# Fitting a minibinder to a winged helix-turn-helix domain

The target was a winged helix-turn-helix domain-containing protein from Rhodocyclales, possibly just one domain of it. The site was a largely helical surface, bordered by a loop and short strands.

Target sequence: MMAGTFPKSGTQAARLLSVLLTGLAIGPLNGWRNIGIYRLADTVLQLRKAGWAVQTDRVERDNRFGERCSFASYTLPGDVIDAAGEDGQTFARHEAAMMASTVRKVAA

Starting 72-residue minibinder: QPVYMHAGITFKEMRERVRKNIKDPVRKETALRWVLAMAIMYRIMRKENGEIPEEEEEEEEAEEEEEEEELQ

Modelled complex:
């Protein structure tokens, strides 16, 4: 598996890629609520076009009414994370630090 | 194994899953920093929307401060 091209720092694509490079899985609701990505699937497409093999999984859960629901969850395979190597982890750490700084300012 | 984030999971529970399931120290630290940032952003959104009681907000802030100190 090969790593893709890194998006410009501070963009929505960079935030998504940083999260995925840790091994976290993320869905559209968390994208909006937690990292400000309105249309997560569009950002996933952007990463795929940049060469990142983002996987889509279906996660099933019962809602509070007992209804079976299915929603998308996006991940990077471990092989892809490994292929991005130290450069990928340096990128991910940098974007996380930028988010931490931004969050501190907003919370103040 | 991916670590899933979904609407039923608390900040504490998410931190626990990261600590248990992500073994690489660099990835683990980065993941924990993202989980913290996400929790703070979600709390701020709820405060702005008037959706969070003051007592609950104070408890969440205290947890966030503790985690931030541990990540130092």
């Amino acid at each position: 598996m090969m790593a893709g091209t890194f998006p410009k720092s501070g963009t929505q694509a960079a935030r998504l890629l940083s999260v995925l490079l840790t091994g976290l899985a993320i869905g559209p609701l968390n994208g909006w609520r937690n990292i400000g990505i309105y249309r997560l699937a569009d950002t996933v497409l952007q990463l795929r076009k940049a060469g990142w093999a983002v996987q889509t999984d279906r996660v099933e859960r019962d809602n509070r009414f007992g209804e079976r629901c299915s929603f998308a969850s996006y991940t990077l395979p471990g092989d892809v994370i490994d292929a991005a190597g130290e450069d990928g982890q340096t990128f991910a750490r940098h974007e996380a630090a930028m988010m931490a700084s931004t969050v501190r300012k907003v919370a103040a | 194994q991916p670590v899933y984030m979904h609407a039923g999971i608390t900040f504490k529970e998410m931190r626990e899953r990261v600590r248990k399931n992500i073994k690489d120290p660099v990835r683990k630290e980065t993941a924990l920093r993202w989980v913290l940032a996400m929790a703070i952003m979600y709390r701020i959104m709820r405060k702005e929307n008037g959706e969070i009681p003051e007592e609950e907000e104070e408890e969440e802030e205290a947890e966030e401060e503790e985690e931030e100190e541990e990540l130092q």

The binder began with its second helix lying across the site, its W34 against target R15, S18, V19, I35, A96 and M99. Its N-terminal loop ran alongside the target's loop and strands. All structures and binding changes here were computational predictions, unconfirmed by measurement. In each round, a script edited the parent, meaning the best binder so far.

## The second helix and the N-terminal loop

The first round, H6V/T30I, improved predicted affinity and gave the new parent. Binder T30 had rested on target T22 and A92; isoleucine also reached Q89 and R93, plausibly covering their nonpolar stems. Binder V6 gave up the histidine's contact with target F71. Neither edit was tested alone, so the credit could not be divided.

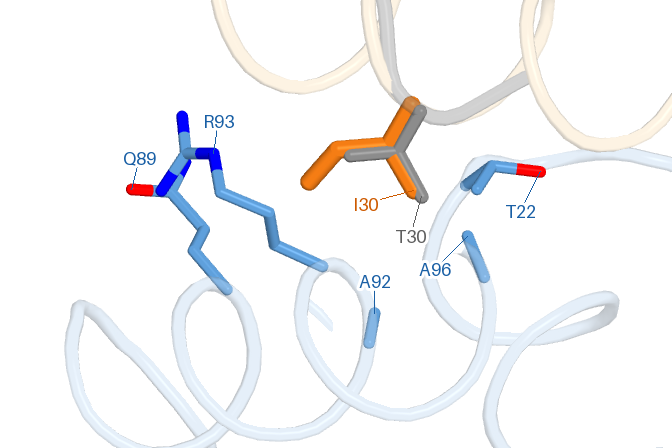
T30I near target T22, Q89, A92 and R93, with the old side chain gray, the new one orange and target residues blue. Dashes in these pictures mark polar contacts in a single prediction; some don't hold up in repeat predictions, and the text doesn't count them.

The E29M/A39R/M41R variant fell far below the parent in predicted binding. Binder E29 lost its salt bridge to target R93, and R39 found no steady partner. Binder R41 hydrogen-bonded to the backbone of target W32 but left V103. The lost charge pair and the added positive charge near a basic surface were both possible causes.

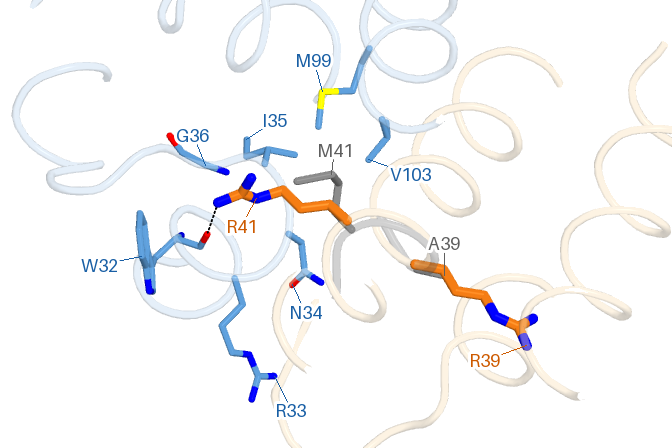
M41R and A39R near target W32, N34, I35 and M99.

M38N left the binder much weaker in the prediction, with no reliable pose. The methionine had lain against target V19, N34 and I35, a largely greasy patch that a short, polar asparagine probably could not fill.

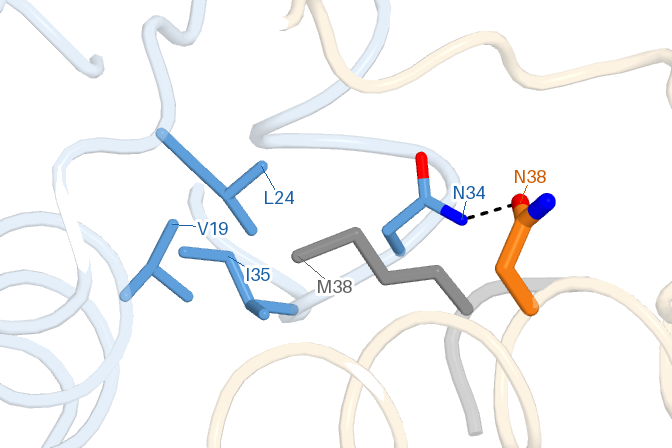
M38N near target V19, N34 and I35.

Following A7N/R27Q/E29Y, the target was expected to be bound far worse, and the binder could not be placed with confidence. Binder A7 had only grazed the target, but R27 had hydrogen-bonded to the backbone of target T22 and leaned on I81, while E29 had paired with target R93. Losing either anchor might have been responsible.

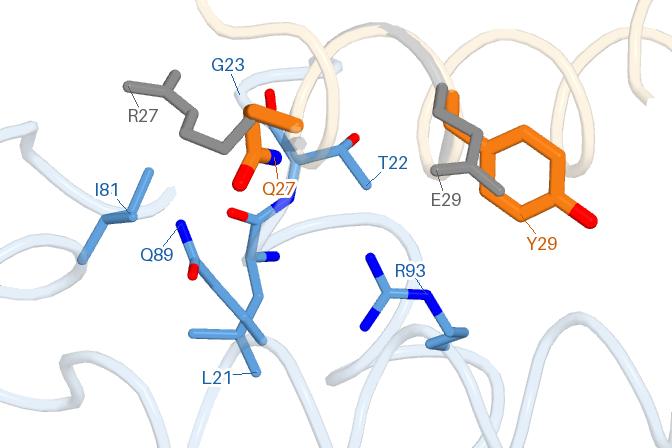
R27Q and E29Y laid onto the earlier design's pose, near target T22, I81 and R93.

The V3D/A31T/Y42A mutant looked like a large step backward in modelled binding. Binder V3 had touched target L24 and paired its backbone with G23 and A25; aspartate held none of this, and neighbouring loop contacts slipped too. Binder T31 kept the alanine's partners, while A42 hardly reached target R33, where the tyrosine had rested.

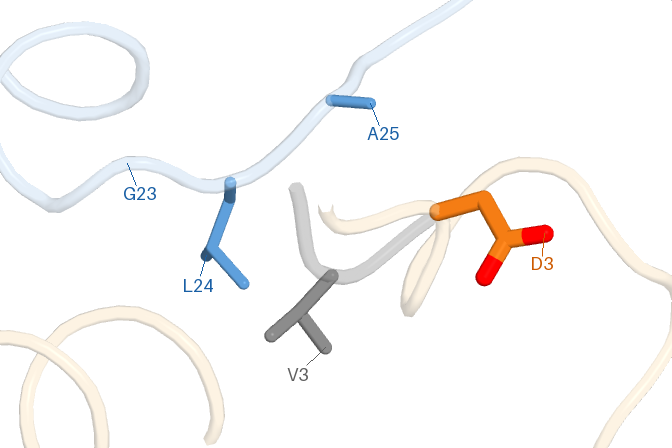
V3D near target G23, L24 and A25.

R27I hurt predicted binding badly and yielded no trustworthy pose. Isoleucine is greasy enough for target I81, but its side chain cannot donate a hydrogen bond to the backbone of T22. Together with the glutamine variant, this suggested a need for arginine's combination of reach and polar tip.

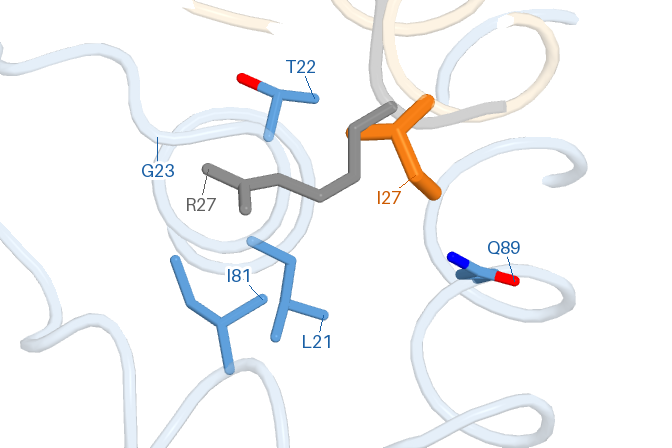
R27I laid onto the earlier design's pose, near target T22 and I81.

## Along the target's C-terminal helix

M41Q improved predicted affinity and was carried forward. Glutamine touched the same target residues as methionine: N34, M99 and V103. A neutral amide of similar length may have suited this partly polar spot, though small contact gains and losses elsewhere gave no clear explanation.

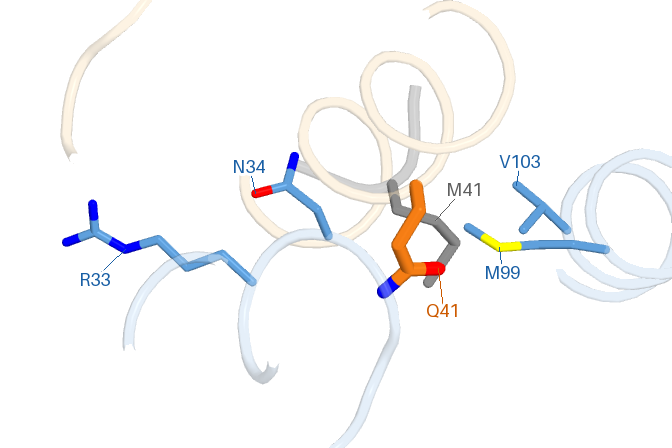
M41Q near target N34, M99 and V103.

The Q41S/M45I variant underperformed the new parent in computed binding. Serine only brushed the glutamine's partners, and isoleucine drew back from target R33. Both replacements were probably too short.

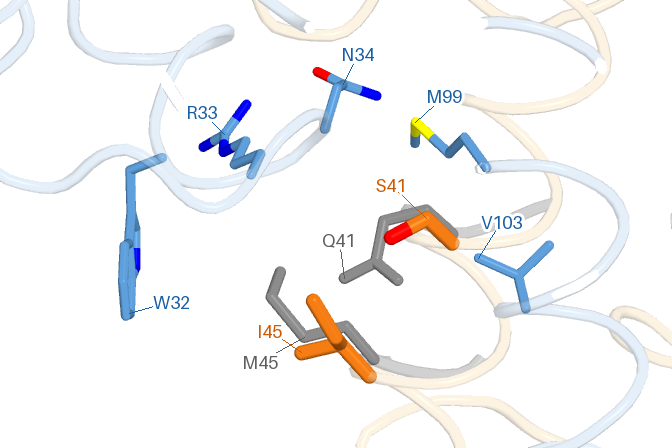
Q41S and M45I near target R33, N34, M99 and V103.

A37M made for a far weaker predicted binder. Methionine met the same target residues as alanine, M99 and A100, while binder Q41 lost touch with target V103. I suspected that the long side chain crowded a close approach between helices.

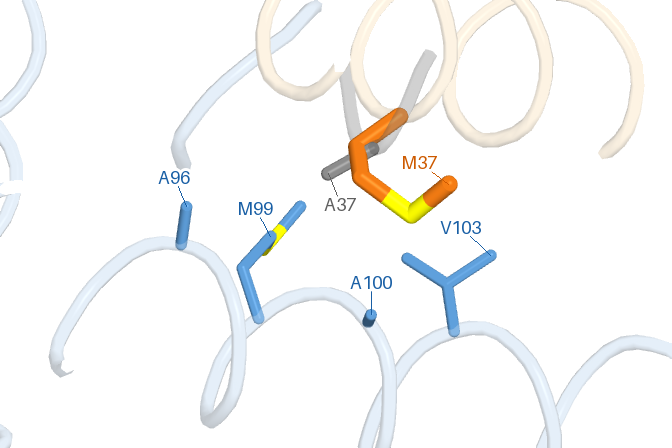
A37M near target M99, A100 and V103.

After M38V, the target was predicted to be held much less well. Valine kept contact with target N34 but lost I35 and the backbone hydrogen bond to N34. Since asparagine had also fared badly here, methionine's length seemed to matter, and a nonpolar side chain alone was not enough.

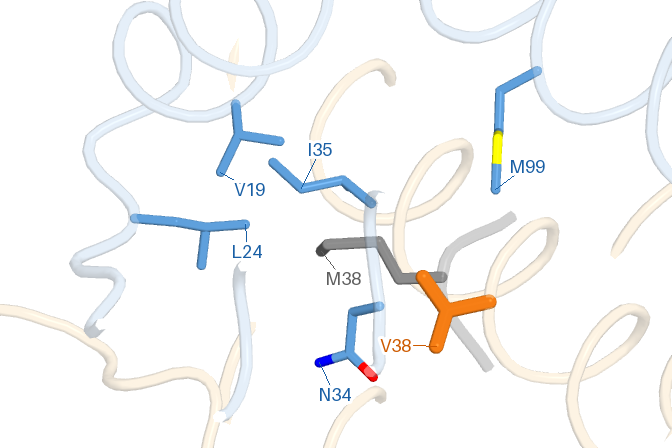
M38V near target V19, N34 and I35.

Y4N/A37V looked like a step backward in the model. Binder Y4 had covered target A25, V59 and S73 and hydrogen-bonded to D57; asparagine retained only glancing contacts. Binder V37 added target V103 to the alanine's partners, so the tyrosine's removal was the likelier cost.

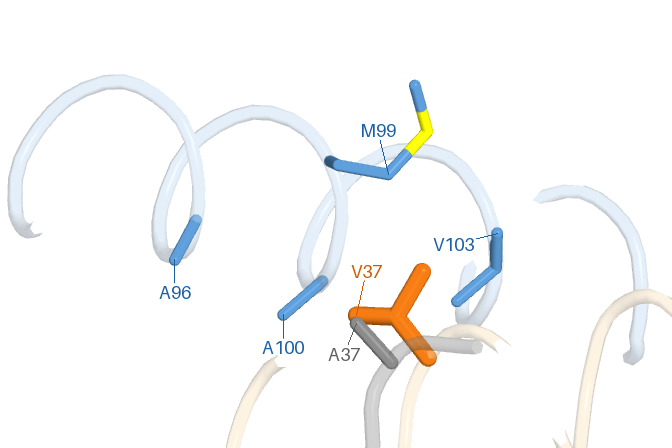
A37V near target M99, A100 and V103.

R33E/I44Q hurt predicted binding. Binder R33 had sat near the like charge of target R93, and glutamate turned that into a salt bridge. Meanwhile binder Q44 traded target V103 for V106, keeping A107. Putting an amide on this nonpolar patch may have outweighed the new charge pair.

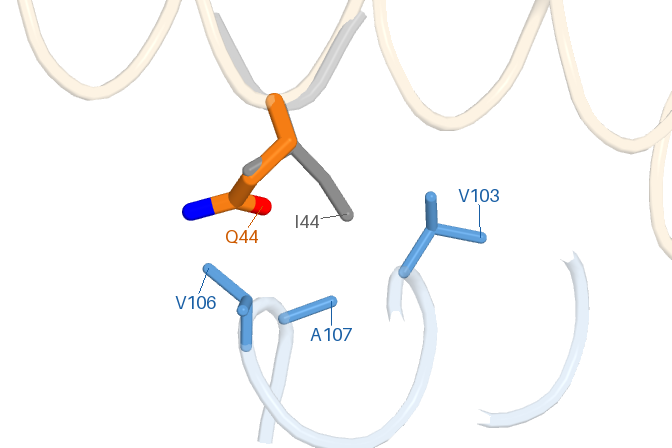
I44Q near target V103, V106 and A107.

M5N/R33L/A37T raised predicted affinity, and this variant became the parent. Binder L33 removed the like-charge pairing with target R93 and settled on A96 and A100, small residues that leave room for a leucine. Binder T37 reached target V103 with little added bulk. Binder N5 lost the methionine's backbone pairing with target A25, and the loop shed other contacts. The helix edits offered the easier explanation, but none was isolated.

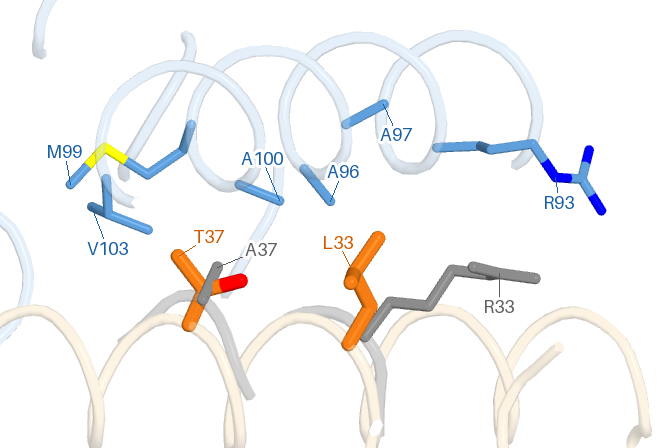
A37T and R33L near target R93, A96, A100 and V103.

## The rim of the interface

The A7E/V35I variant trailed the parent in predicted binding. Glutamate, like alanine, only skimmed target R61, forming no salt bridge, and isoleucine rested on target L24 as valine had. The contacts did not explain the decline.

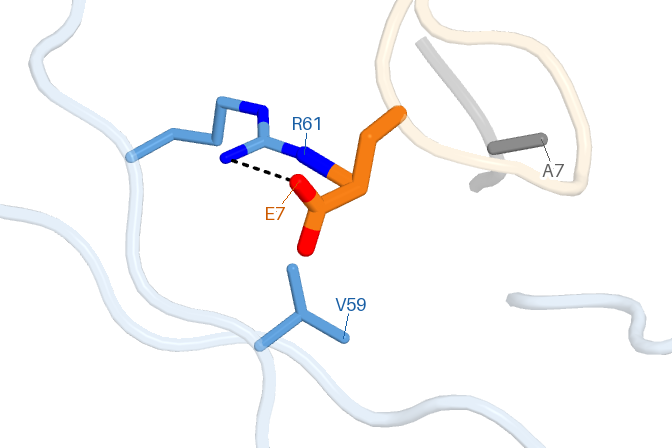
A7E near target V59 and R61.

G8A/D24A left a much weaker binder by prediction. Binder D24 lost its hydrogen bond to target Q89, and binder V26 and V35 came away from target Q89 and L24, respectively. Binder position 8 had no steady contact either way, though replacing glycine could have restricted the loop.

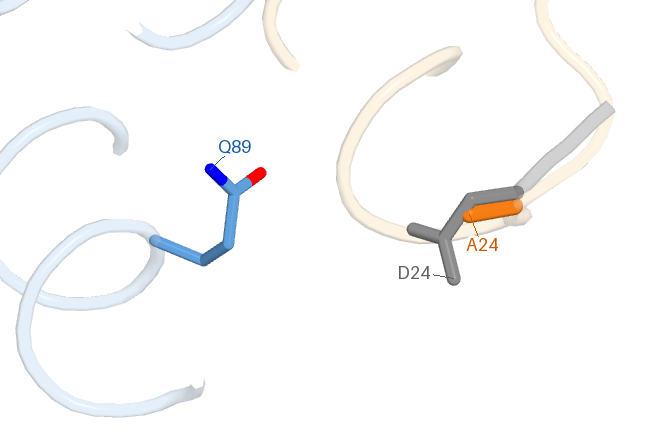
D24A near target Q89.

With K20N/N49R, the target was expected to be bound less well. Binder position 20 stayed off the interface, and the new arginine merely brushed target W32, leaving no evident cause in the contacts.

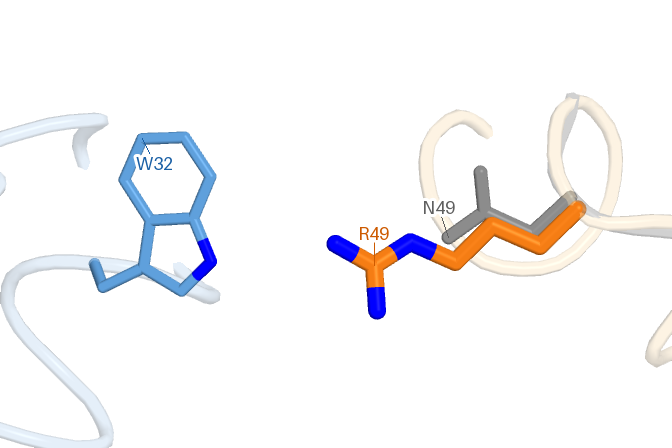
N49R near target W32.

G8L looked like a setback for modelled affinity. Neither glycine nor leucine engaged the target steadily. As with the earlier alanine, the loop may have needed backbone angles that glycine adopts more easily.

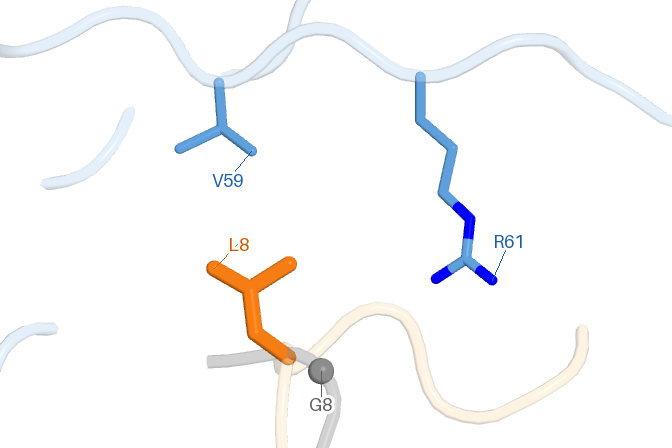
G8L near target V59 and R61.

I22M/I40R helped predicted binding and was kept as the parent. Binder position 22 hardly touched target T22 before or after. Binder R40 kept the isoleucine's contacts with target V103 and R104 and extended to A107. Its long stem may have compensated for the like charge of R104, although the methionine could also have contributed.

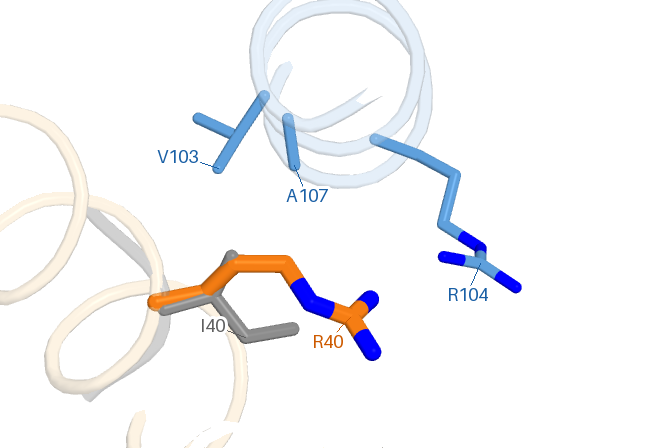
I40R near target V103, R104 and A107.

N5Y/E29R sharply weakened predicted affinity, and no dependable pose emerged. In the parent, binder N5 lay against target L29, with a backbone hydrogen bond to R61, and tyrosine may have been too bulky there. The other edit replaced the salt bridge to target R93 with a potential repulsion.

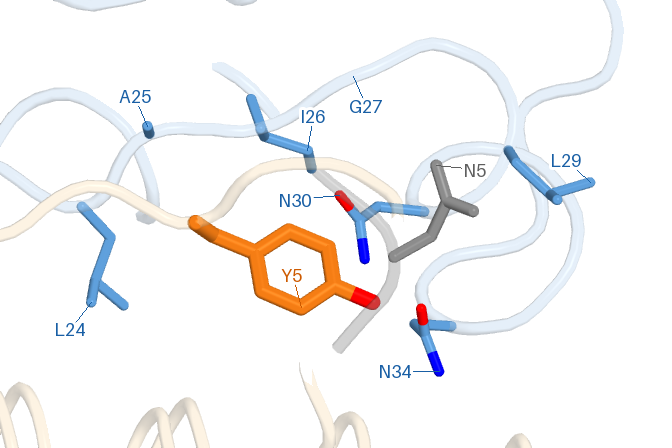
N5Y laid onto the earlier design's pose, near target L29 and N30.

## The interface as a whole

The best design came from round 18 and carried M5N/H6V/I22M/T30I/R33L/A37T/I40R/M41Q. It was predicted to bind far better than the start, with a confidently modelled interface.

Final sequence: QPVYNVAGITFKEMRERVRKNMKDPVRKEIALLWVLTMARQYRIMRKENGEIPEEEEEEEEAEEEEEEEELQ

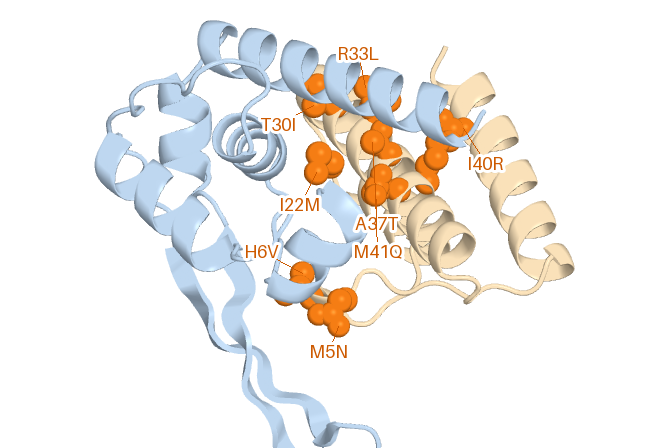
The whole final complex, with the target pale blue, the binder pale orange and side chains that differ from the start as orange spheres.

The predictions favored a binder helix with a nonpolar core. Binder W34, never edited, sat centrally and hydrogen-bonded to target S18, with the long M38 beside it on target V19 and I35. Binder I30, L33 and I44 lined the target's C-terminal helix. In that same stretch, the best design had a compact threonine at binder position 37, a neutral glutamine at 41 and a long arginine at 40.

At the edges, the predictions favored binder R27 reaching the backbone of target T22, and an acid at binder position 29 facing target R93. Every variant lacking E29 fared far worse, though each carried other edits. The evidence for keeping binder D24 and Y4 likewise came from combined edits.

The models argued against shortening binder M38, putting methionine at 37, or replacing R27 or G8. More tentatively, they disfavored serine or arginine at binder position 41 and a polar side chain at 44, opposite the target's nonpolar V103, V106 and A107.